# Reshaping a minibinder against a DUF6664 protein

The starting design was a 75-residue helical minibinder set against a DUF6664 domain-containing protein from Eubacteriales.

Target sequence: MKEPFKFQTLPERIAALFTEIHSDTAIDLLHNNDEYGQLHQRKGELTERHPFISAVLEGEGPVALSREEHKILTDYLDTATRMEDMERMQLYFRGHTGSFSYLKKIGAL

Starting binder: SPHMTPKQRAERQAQQLVNLAQNNIYELSQSKDPEERKALYERIMRRIEQIGILDKDAGEEAKKLYDATVETYNQ

Predicted structure:
């Protein structure tokens, strides 16, 4: 017997639905955008090859970085930021197209 | 929420998607409209893909969702 519907507060539901839309954007970018796919692969390679990145981001410190490690960390951050910029741009466009489709469906346009 | 590390945030987001998928599976089990059933199936499968992308350690949970979805869709 399947479990019944799990309780969610309205804020929790809104956050989960946004995560759903964001995940759609990321999946579509992975499938359809070569630059995003390359950035995704590079981000994974940087964290795999350089365990200190996770120590900085996930640990409580202290972590001392050499000049070389600092450059590698900034490469990681640049890569992640570029990906997030691409995701934000797509979320912006989806907000527009989704609103237009909804308004057309209900006859407000 | 209080401070979360990137990994903790990704795990939280993956859990949000797990919860949505579980509710969609329940909705699928109650639906008799083929068009609605297909849409729910596709939505759940897409959430399973994203769960794996967000949290590489969620493989067992993603498989449980996948198996439940296929079973529910075929009934």
């Amino acid at each position: 017997m399947k479990e019944p519907f799990k309780f969610q507060t309205l804020p929790e539901r809104i956050a989960a639905l946004f995560t759903e839309i964001h995940s759609d954007t990321a999946i579509d970018l992975l499938h359809n955008n070569d630059e995003y796919g390359q950035l995704h692969q590079r981000k994974g390679e940087l964290t795999e090859r350089h365990p200190f990145i996770s120590a900085v981001l996930e640990g409580e410190g202290p972590v001392a970085l050499s000049r070389e490690e600092h450059k590698i960390l900034t490469d990681y951050l640049d890569t992640a930021t570029r990906m997030e910029d691409m995701e934000r741009m797509q979320l912006y466009f989806r907000g527009h197209t989704g609103s237009f489709s909804y308004l057309k469906k209900i006859g407000a346009l | 929420s209080p401070h979360m590390t990137p990994k903790q945030r990704a795990e939280r987001q993956a859990q949000q998607l797990v919860n949505l998928a579980q509710n969609n599976i329940y909705e699928l089990s109650q639906s008799k409209d083929p068009e609605e059933r297909k849409a729910l199936y596709e939505r759940i499968m897409r959430r399973i893909e994203q769960i794996g992308i967000l949290d590489k350690d969620a493989g067992e949970e993603a498989k449980k969702l996948y198996d439940a979805t296929v079973e529910t869709y075929n009934q």

The binder's first helix lay across target Phe5, Ala16, Thr19 and Glu20, while its N-terminal region reached target Leu57 and Glu58. Its second helix ran along target Ser23, Ile27 and His31, presenting arginines to the acidic Glu20, Asp24 and Asp28.

Binding was never measured; every structure and outcome here was computed. Each design mutated the best binder so far, called the incumbent, and was compared with it.

## Design 1: N19D

Binder Asn19, in the first helix, only grazed target Lys6 and Gln8. Per the model, N19D probably left recognition of the target intact. The aspartate found no lasting partner, suggesting a peripheral position, and was not kept.

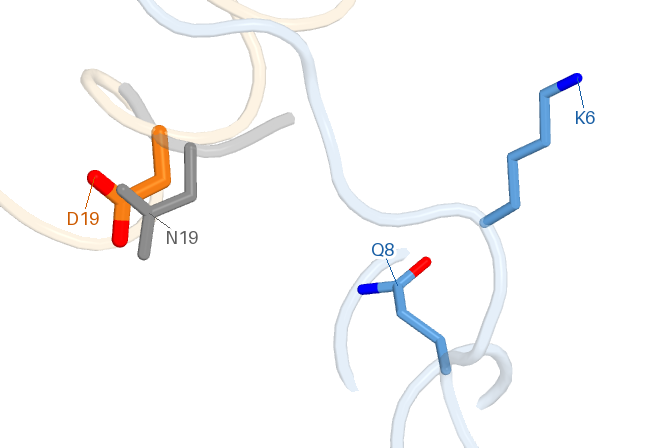
N19D near target Lys6 and Gln8, with the old side chain gray, the new one orange and target residues blue. Dashes in these pictures mark polar contacts in a single prediction; only those that persist from model to model count as bonds in the text.

## Design 2: P6Q and Q22F

In the binder's first helix, Pro6 rested on target Leu57 and Gln22 had no steady partner. The variant was annotated as lowering predicted affinity. It had no reliable pose to inspect, though losing proline's rigid, nonpolar ring may have contributed.

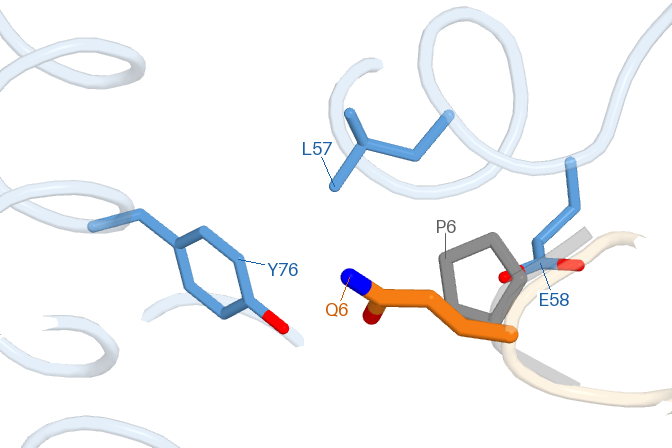
P6Q near target Leu57, Glu58 and Tyr76.

## Design 3: L17F and R46K

Binder Leu17 touched target Thr19 and Glu20. Second-helix Arg46 formed salt bridges with target Asp24 and Asp28, hydrogen-bonded to the Asp24 backbone and leaned on Ile27. The variant was predicted to associate far less readily than the incumbent, and its placement was uncertain. Lysine keeps the charge but lacks arginine's broad hydrogen-bonding head; phenylalanine's bulk could also have been responsible.

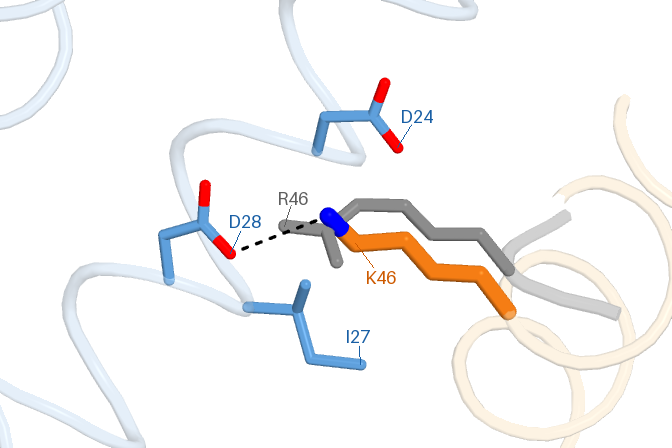
R46K near target Asp24, Ile27 and Asp28.

## Design 4: Q16W and R46H

Binder Gln16 lay against target Ala16 and hydrogen-bonded to Thr19, while binder Arg46 bridged the target's aspartates. Predicted binding was judged far worse than the incumbent's. No dependable pose emerged. Histidine, short and mostly neutral, is a poor substitute in salt bridges, and tryptophan may have crowded the first helix's contact surface.

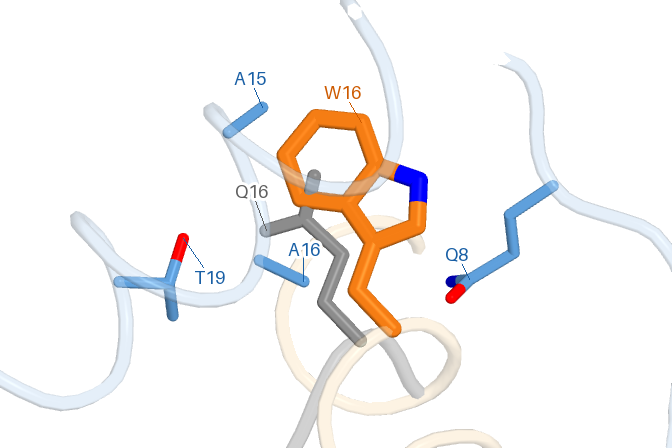
Q16W near target Ala16 and Thr19.

## Design 5: Q22N and R43H

Binder Gln22 had no stable contact, whereas second-helix Arg43 formed a salt bridge with target Glu20. With these mutations in place, modelled binding was weaker. The pose was unresolved, but removing a charge partner for Glu20 seemed the likelier cause.

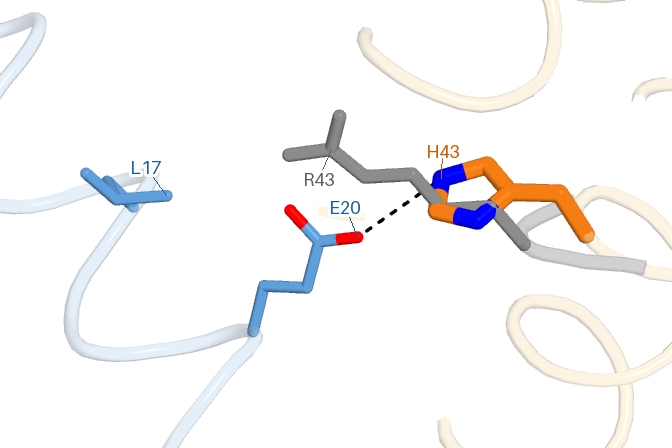
R43H near target Leu17 and Glu20.

## Design 6: Q13Y

Binder Gln13, in the first helix, rested on target Thr19. Put simply, Q13Y was predicted to make the binder stick much more tightly, and this became the incumbent.

Tyrosine kept the Thr19 contact and added hydrogen bonds to target His22 and the Ser23 backbone. A rigid ring with a polar tip probably suited this partly polar patch. Elsewhere, binder Leu20 took up contact with Thr19 as Leu17 and Gln16 loosened theirs. Binder Lys56 gained a salt bridge to target Glu48, and binder Glu49 left target Ile27.

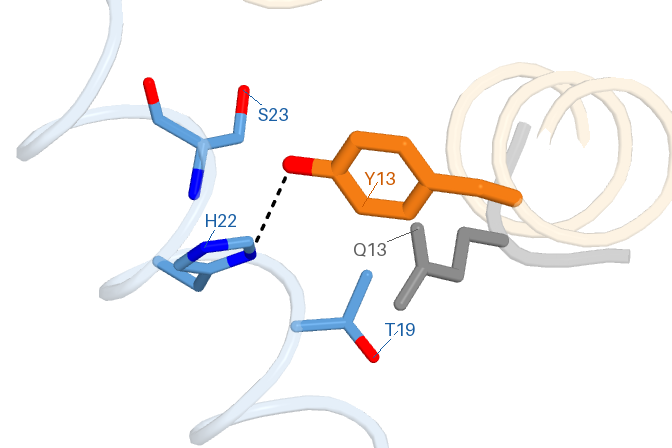
Q13Y near target Thr19, His22 and Ser23.

## Design 7: L17F and Q50E

Binder Leu17 now only brushed target Thr19 and Ser23, and second-helix Gln50 lay on target Ile27. Per the model, the pair probably impaired recognition severely. No trustworthy pose was found. Glutamate may have been unwelcome beside a hydrophobic residue on an acidic face, or phenylalanine may have been too large.

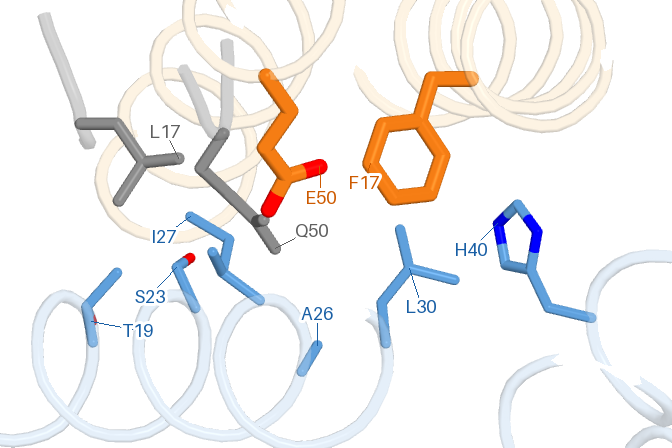
Q50E and L17F near target Thr19, Ser23, Ala26 and Ile27.

## Design 8: L17H and Q50W

The same binder residues were replaced: Leu17, skimming target Thr19 and Ser23, and Gln50, on target Ile27. The variant was annotated as sharply lowering predicted affinity and again could not be placed reliably. Space for rings may have been limited, though neither mutation was tested alone.

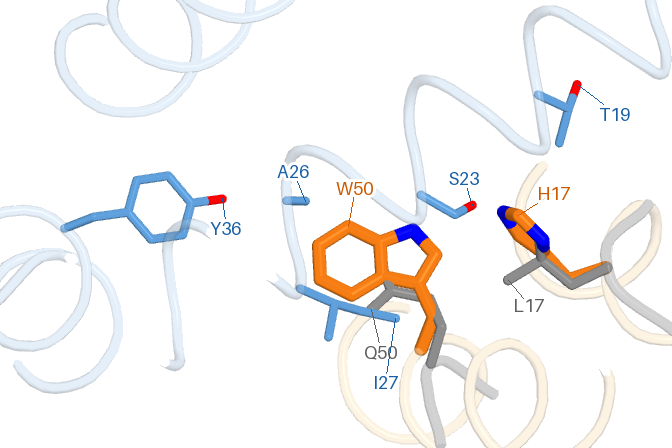
Q50W and L17H near target Thr19, Ser23, Ala26 and Ile27.

## Design 9: L20I and Q50M

Binder Leu20, in the first helix, covered target Ala16, Thr19 and Glu20, while binder Gln50 met Ile27. The variant was predicted to associate more readily and became the incumbent.

Isoleucine kept leucine's partners, and methionine spread across target Ser23, Ala26 and Ile27. Binder Tyr13 and Leu17 settled against Ser23, although Tyr13 lost its hydrogen bond to His22. A flexible nonpolar chain plausibly fitted the Ala26 and Ile27 surface better than an amide, but the gain belonged to the pair.

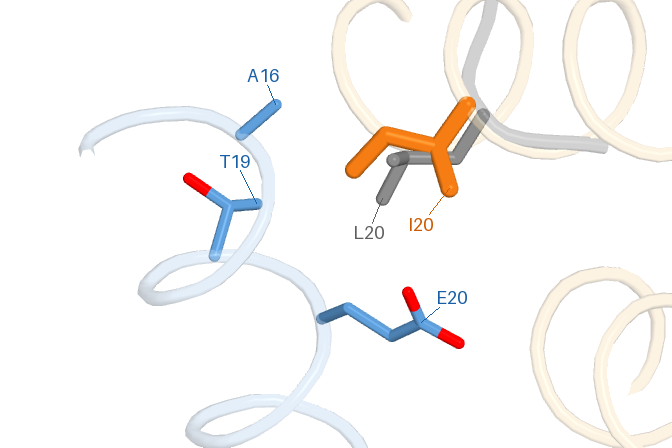
L20I near target Ala16, Thr19 and Glu20.

## Design 10: N23I and N24Q

Further along the binder's first helix, Asn23 touched target Phe5 and Asn24 scarcely reached target Glu20. Predicted binding was judged better, so both mutations were carried forward in a new incumbent.

Ile23 offered Phe5 a nonpolar surface, and the longer Gln24 hydrogen-bonded to Glu20, which binder Ile20 stopped touching. Either chemical match could have helped.

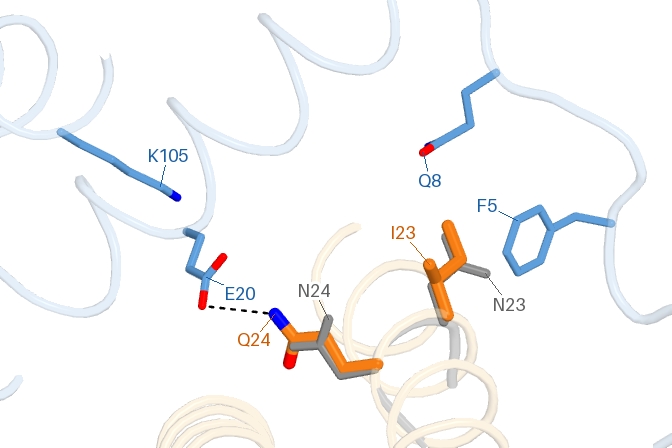
N23I and N24Q near target Phe5, Gln8 and Glu20.

## Design 11: P6H and I53L

Binder Pro6 sat on target Leu57, and second-helix Ile53 on target Leu30. With these mutations in place, modelled binding was far weaker.

Both replacements kept those partners, and His6 added a backbone hydrogen bond to target Glu58. However, binder Tyr13 lost its packing against target His22 and Ser23, and binder Tyr26 left target Phe5. The mutations may have shifted the first helix.

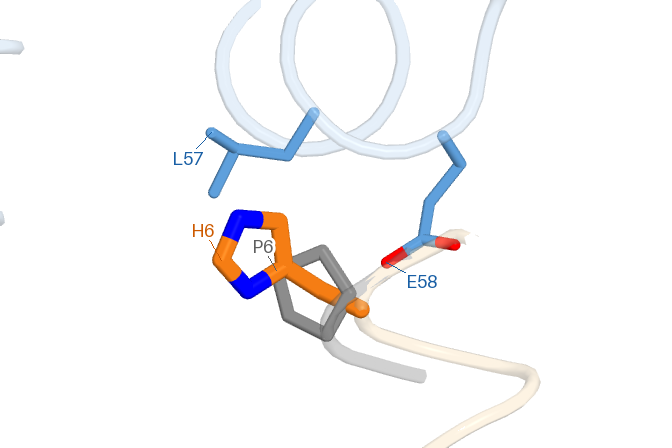
P6H near target Leu57 and Glu58.

## Design 12: Y13Q and Q24L

Binder Tyr13 lay across target Thr19, His22 and Ser23, and binder Gln24 hydrogen-bonded to Glu20. In plain terms, the variant was expected to stick less tightly.

Gln13 held no steady contact, and Leu24, unable to hydrogen-bond through its side chain, merely brushed Glu20. Binder Glu49 regained target Ile27, evidently without compensating.

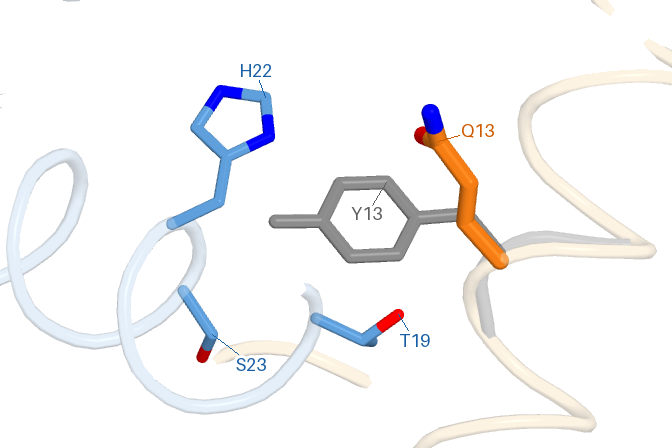
Y13Q near target Thr19, His22 and Ser23.

## Design 13: Q24N

This mutation shortened binder Gln24, a hydrogen-bond partner of target Glu20, by one methylene. Per the model, it probably impaired recognition.

Asn24 hardly reached Glu20, and binder Tyr13 lost contact with target His22. Since the amide was retained, reach appeared to matter. This reversal also showed that Gln24 contributed in its own right.

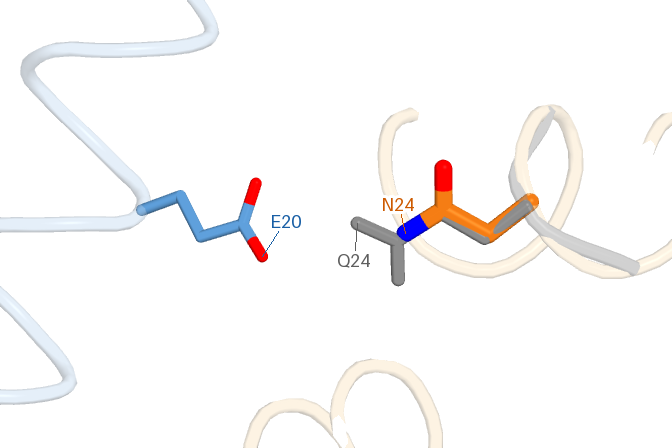
Q24N near target Glu20.

## Design 14: E49R

Binder Glu49, in the second helix, hydrogen-bonded to target His31. E49R was annotated as lowering predicted affinity.

Arginine also hydrogen-bonded to His31 and even packed against it, so the contacts did not explain the loss. Adding positive charge was not automatically useful against this acidic face.

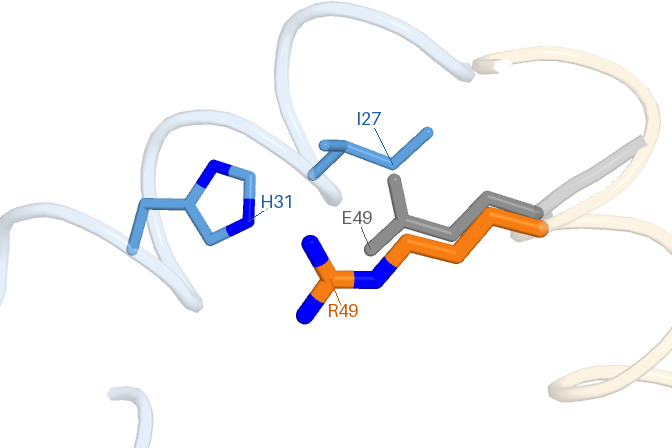
E49R near target Ile27 and His31.

## Design 15: P6R and Y13Q

Binder Pro6 touched target Leu57, while binder Tyr13 covered Thr19, His22 and Ser23. The variant was predicted to associate far less readily than the incumbent.

Arg6 made a backbone hydrogen bond to target Glu58 but gave up the Leu57 packing, and Gln13 again lacked a stable partner. Losing both rings' contacts probably outweighed binder Glu49's return to target Ile27.

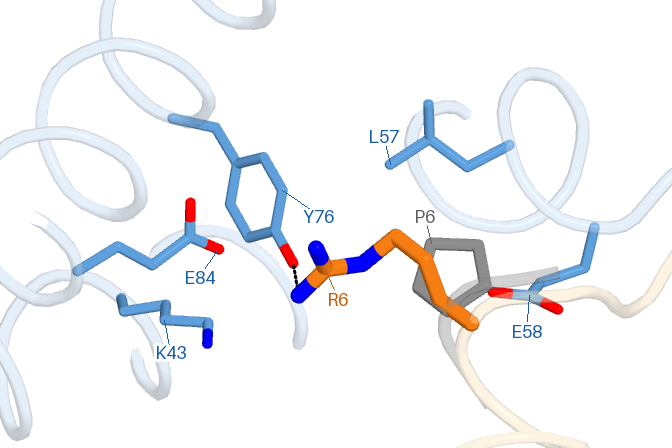
P6R near target Leu57, Glu58 and Glu84.

## Design 16: Y26H

Binder Tyr26, in the first helix, rested against target Phe5. Predicted binding for Y26H was judged about equivalent, and the incumbent stayed. Histidine kept the contact, suggesting that either ring could serve this loop residue.

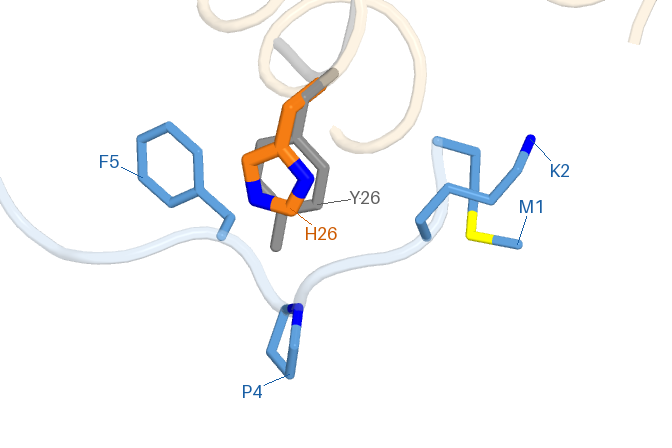
Y26H near target Met1, Lys2, Pro4 and Phe5.

## Design 17: I20K and R47Y

Binder Ile20 covered target Ala16 and Thr19. Second-helix Arg47 formed salt bridges with target Glu20 and Asp24 and hydrogen-bonded to Ser23. With these mutations in place, modelled binding was far weaker.

Lys20 traded nonpolar packing for a hydrogen bond to the Ala16 backbone. Tyr47 touched and hydrogen-bonded to Glu20 but could not form salt bridges, and binder Gln24 lost its bond to Glu20. Disrupting both the packing and the charge network likely explained the drop.

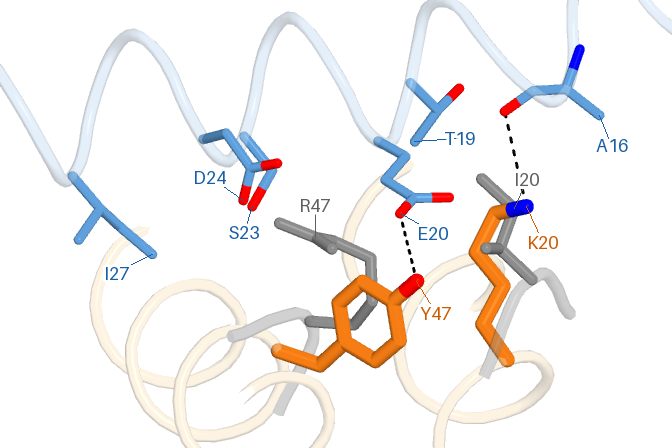
R47Y and I20K near target Ala16, Thr19, Glu20, Ser23 and Asp24.

## Design 18: P6R and I20M

Binder Pro6 lay on target Leu57, and binder Ile20 on Ala16 and Thr19. Put simply, the variant was predicted to stick much less tightly.

Met20 kept those contacts and added target Glu20, but Arg6 only skimmed Leu57 and its surroundings, and binder Tyr13 lost target His22. Every design replacing Pro6 fared worse, which cast suspicion on that change, although each carried a second mutation.

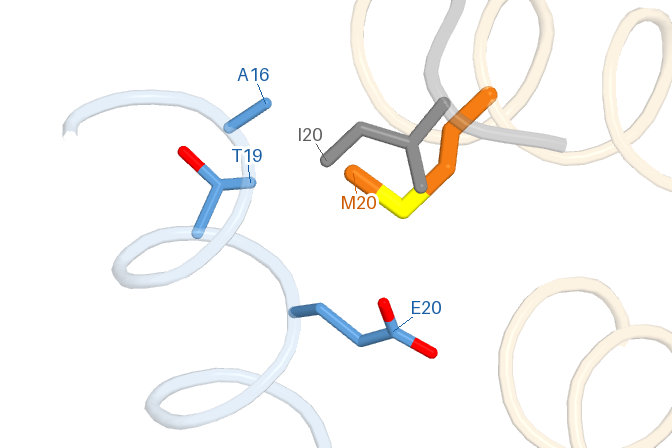
I20M near target Ala16, Thr19 and Glu20.

## The resulting binder

Design 10 was the best overall, carrying Q13Y, L20I, N23I, N24Q and Q50M. Its interface was modelled with confidence, and its predicted binding was far better than the starting design's.

Final binder: SPHMTPKQRAERYAQQLVNIAQIQIYELSQSKDPEERKALYERIMRRIEMIGILDKDAGEEAKKLYDATVETYNQ

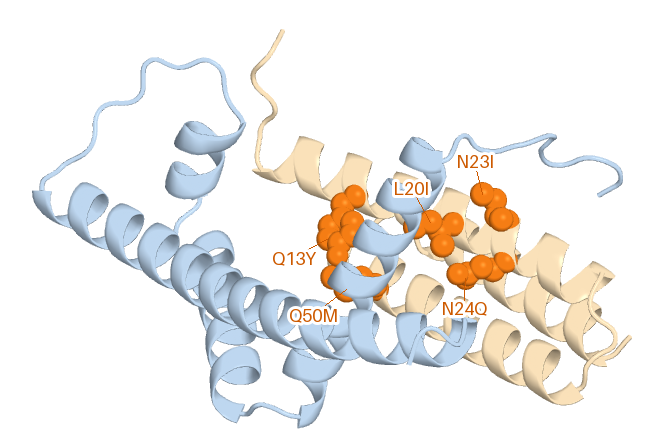
The final complex, with the target pale blue, the binder pale orange and side chains that differ from the start as orange spheres.

## What this target wants

The predictions favored tyrosine at binder position 13, covering target Thr19, His22 and Ser23, and glutamine at 24, long enough to reach target Glu20. Along with Glu49 opposite target His31, these choices had support from single mutations.

Paired mutations suggested keeping arginines at binder positions 43, 46 and 47 for target Glu20, Asp24 and Asp28. Around them, the predictions favored moderately sized nonpolar side chains: Ile20 on target Ala16 and Thr19, Ile23 on Phe5, Met50 on Ala26 and Ile27, Ile53 on Leu30, and Pro6 on Leu57. Binder position 26 accepted tyrosine or histidine, and 19 tolerated aspartate.

The predictions argued against shortening binder residue 24 or putting arginine at 49. Less certainly, they disfavored replacing Pro6 or the interface arginines, rings at 16 or 17, lysine at 20, and glutamate or tryptophan at 50.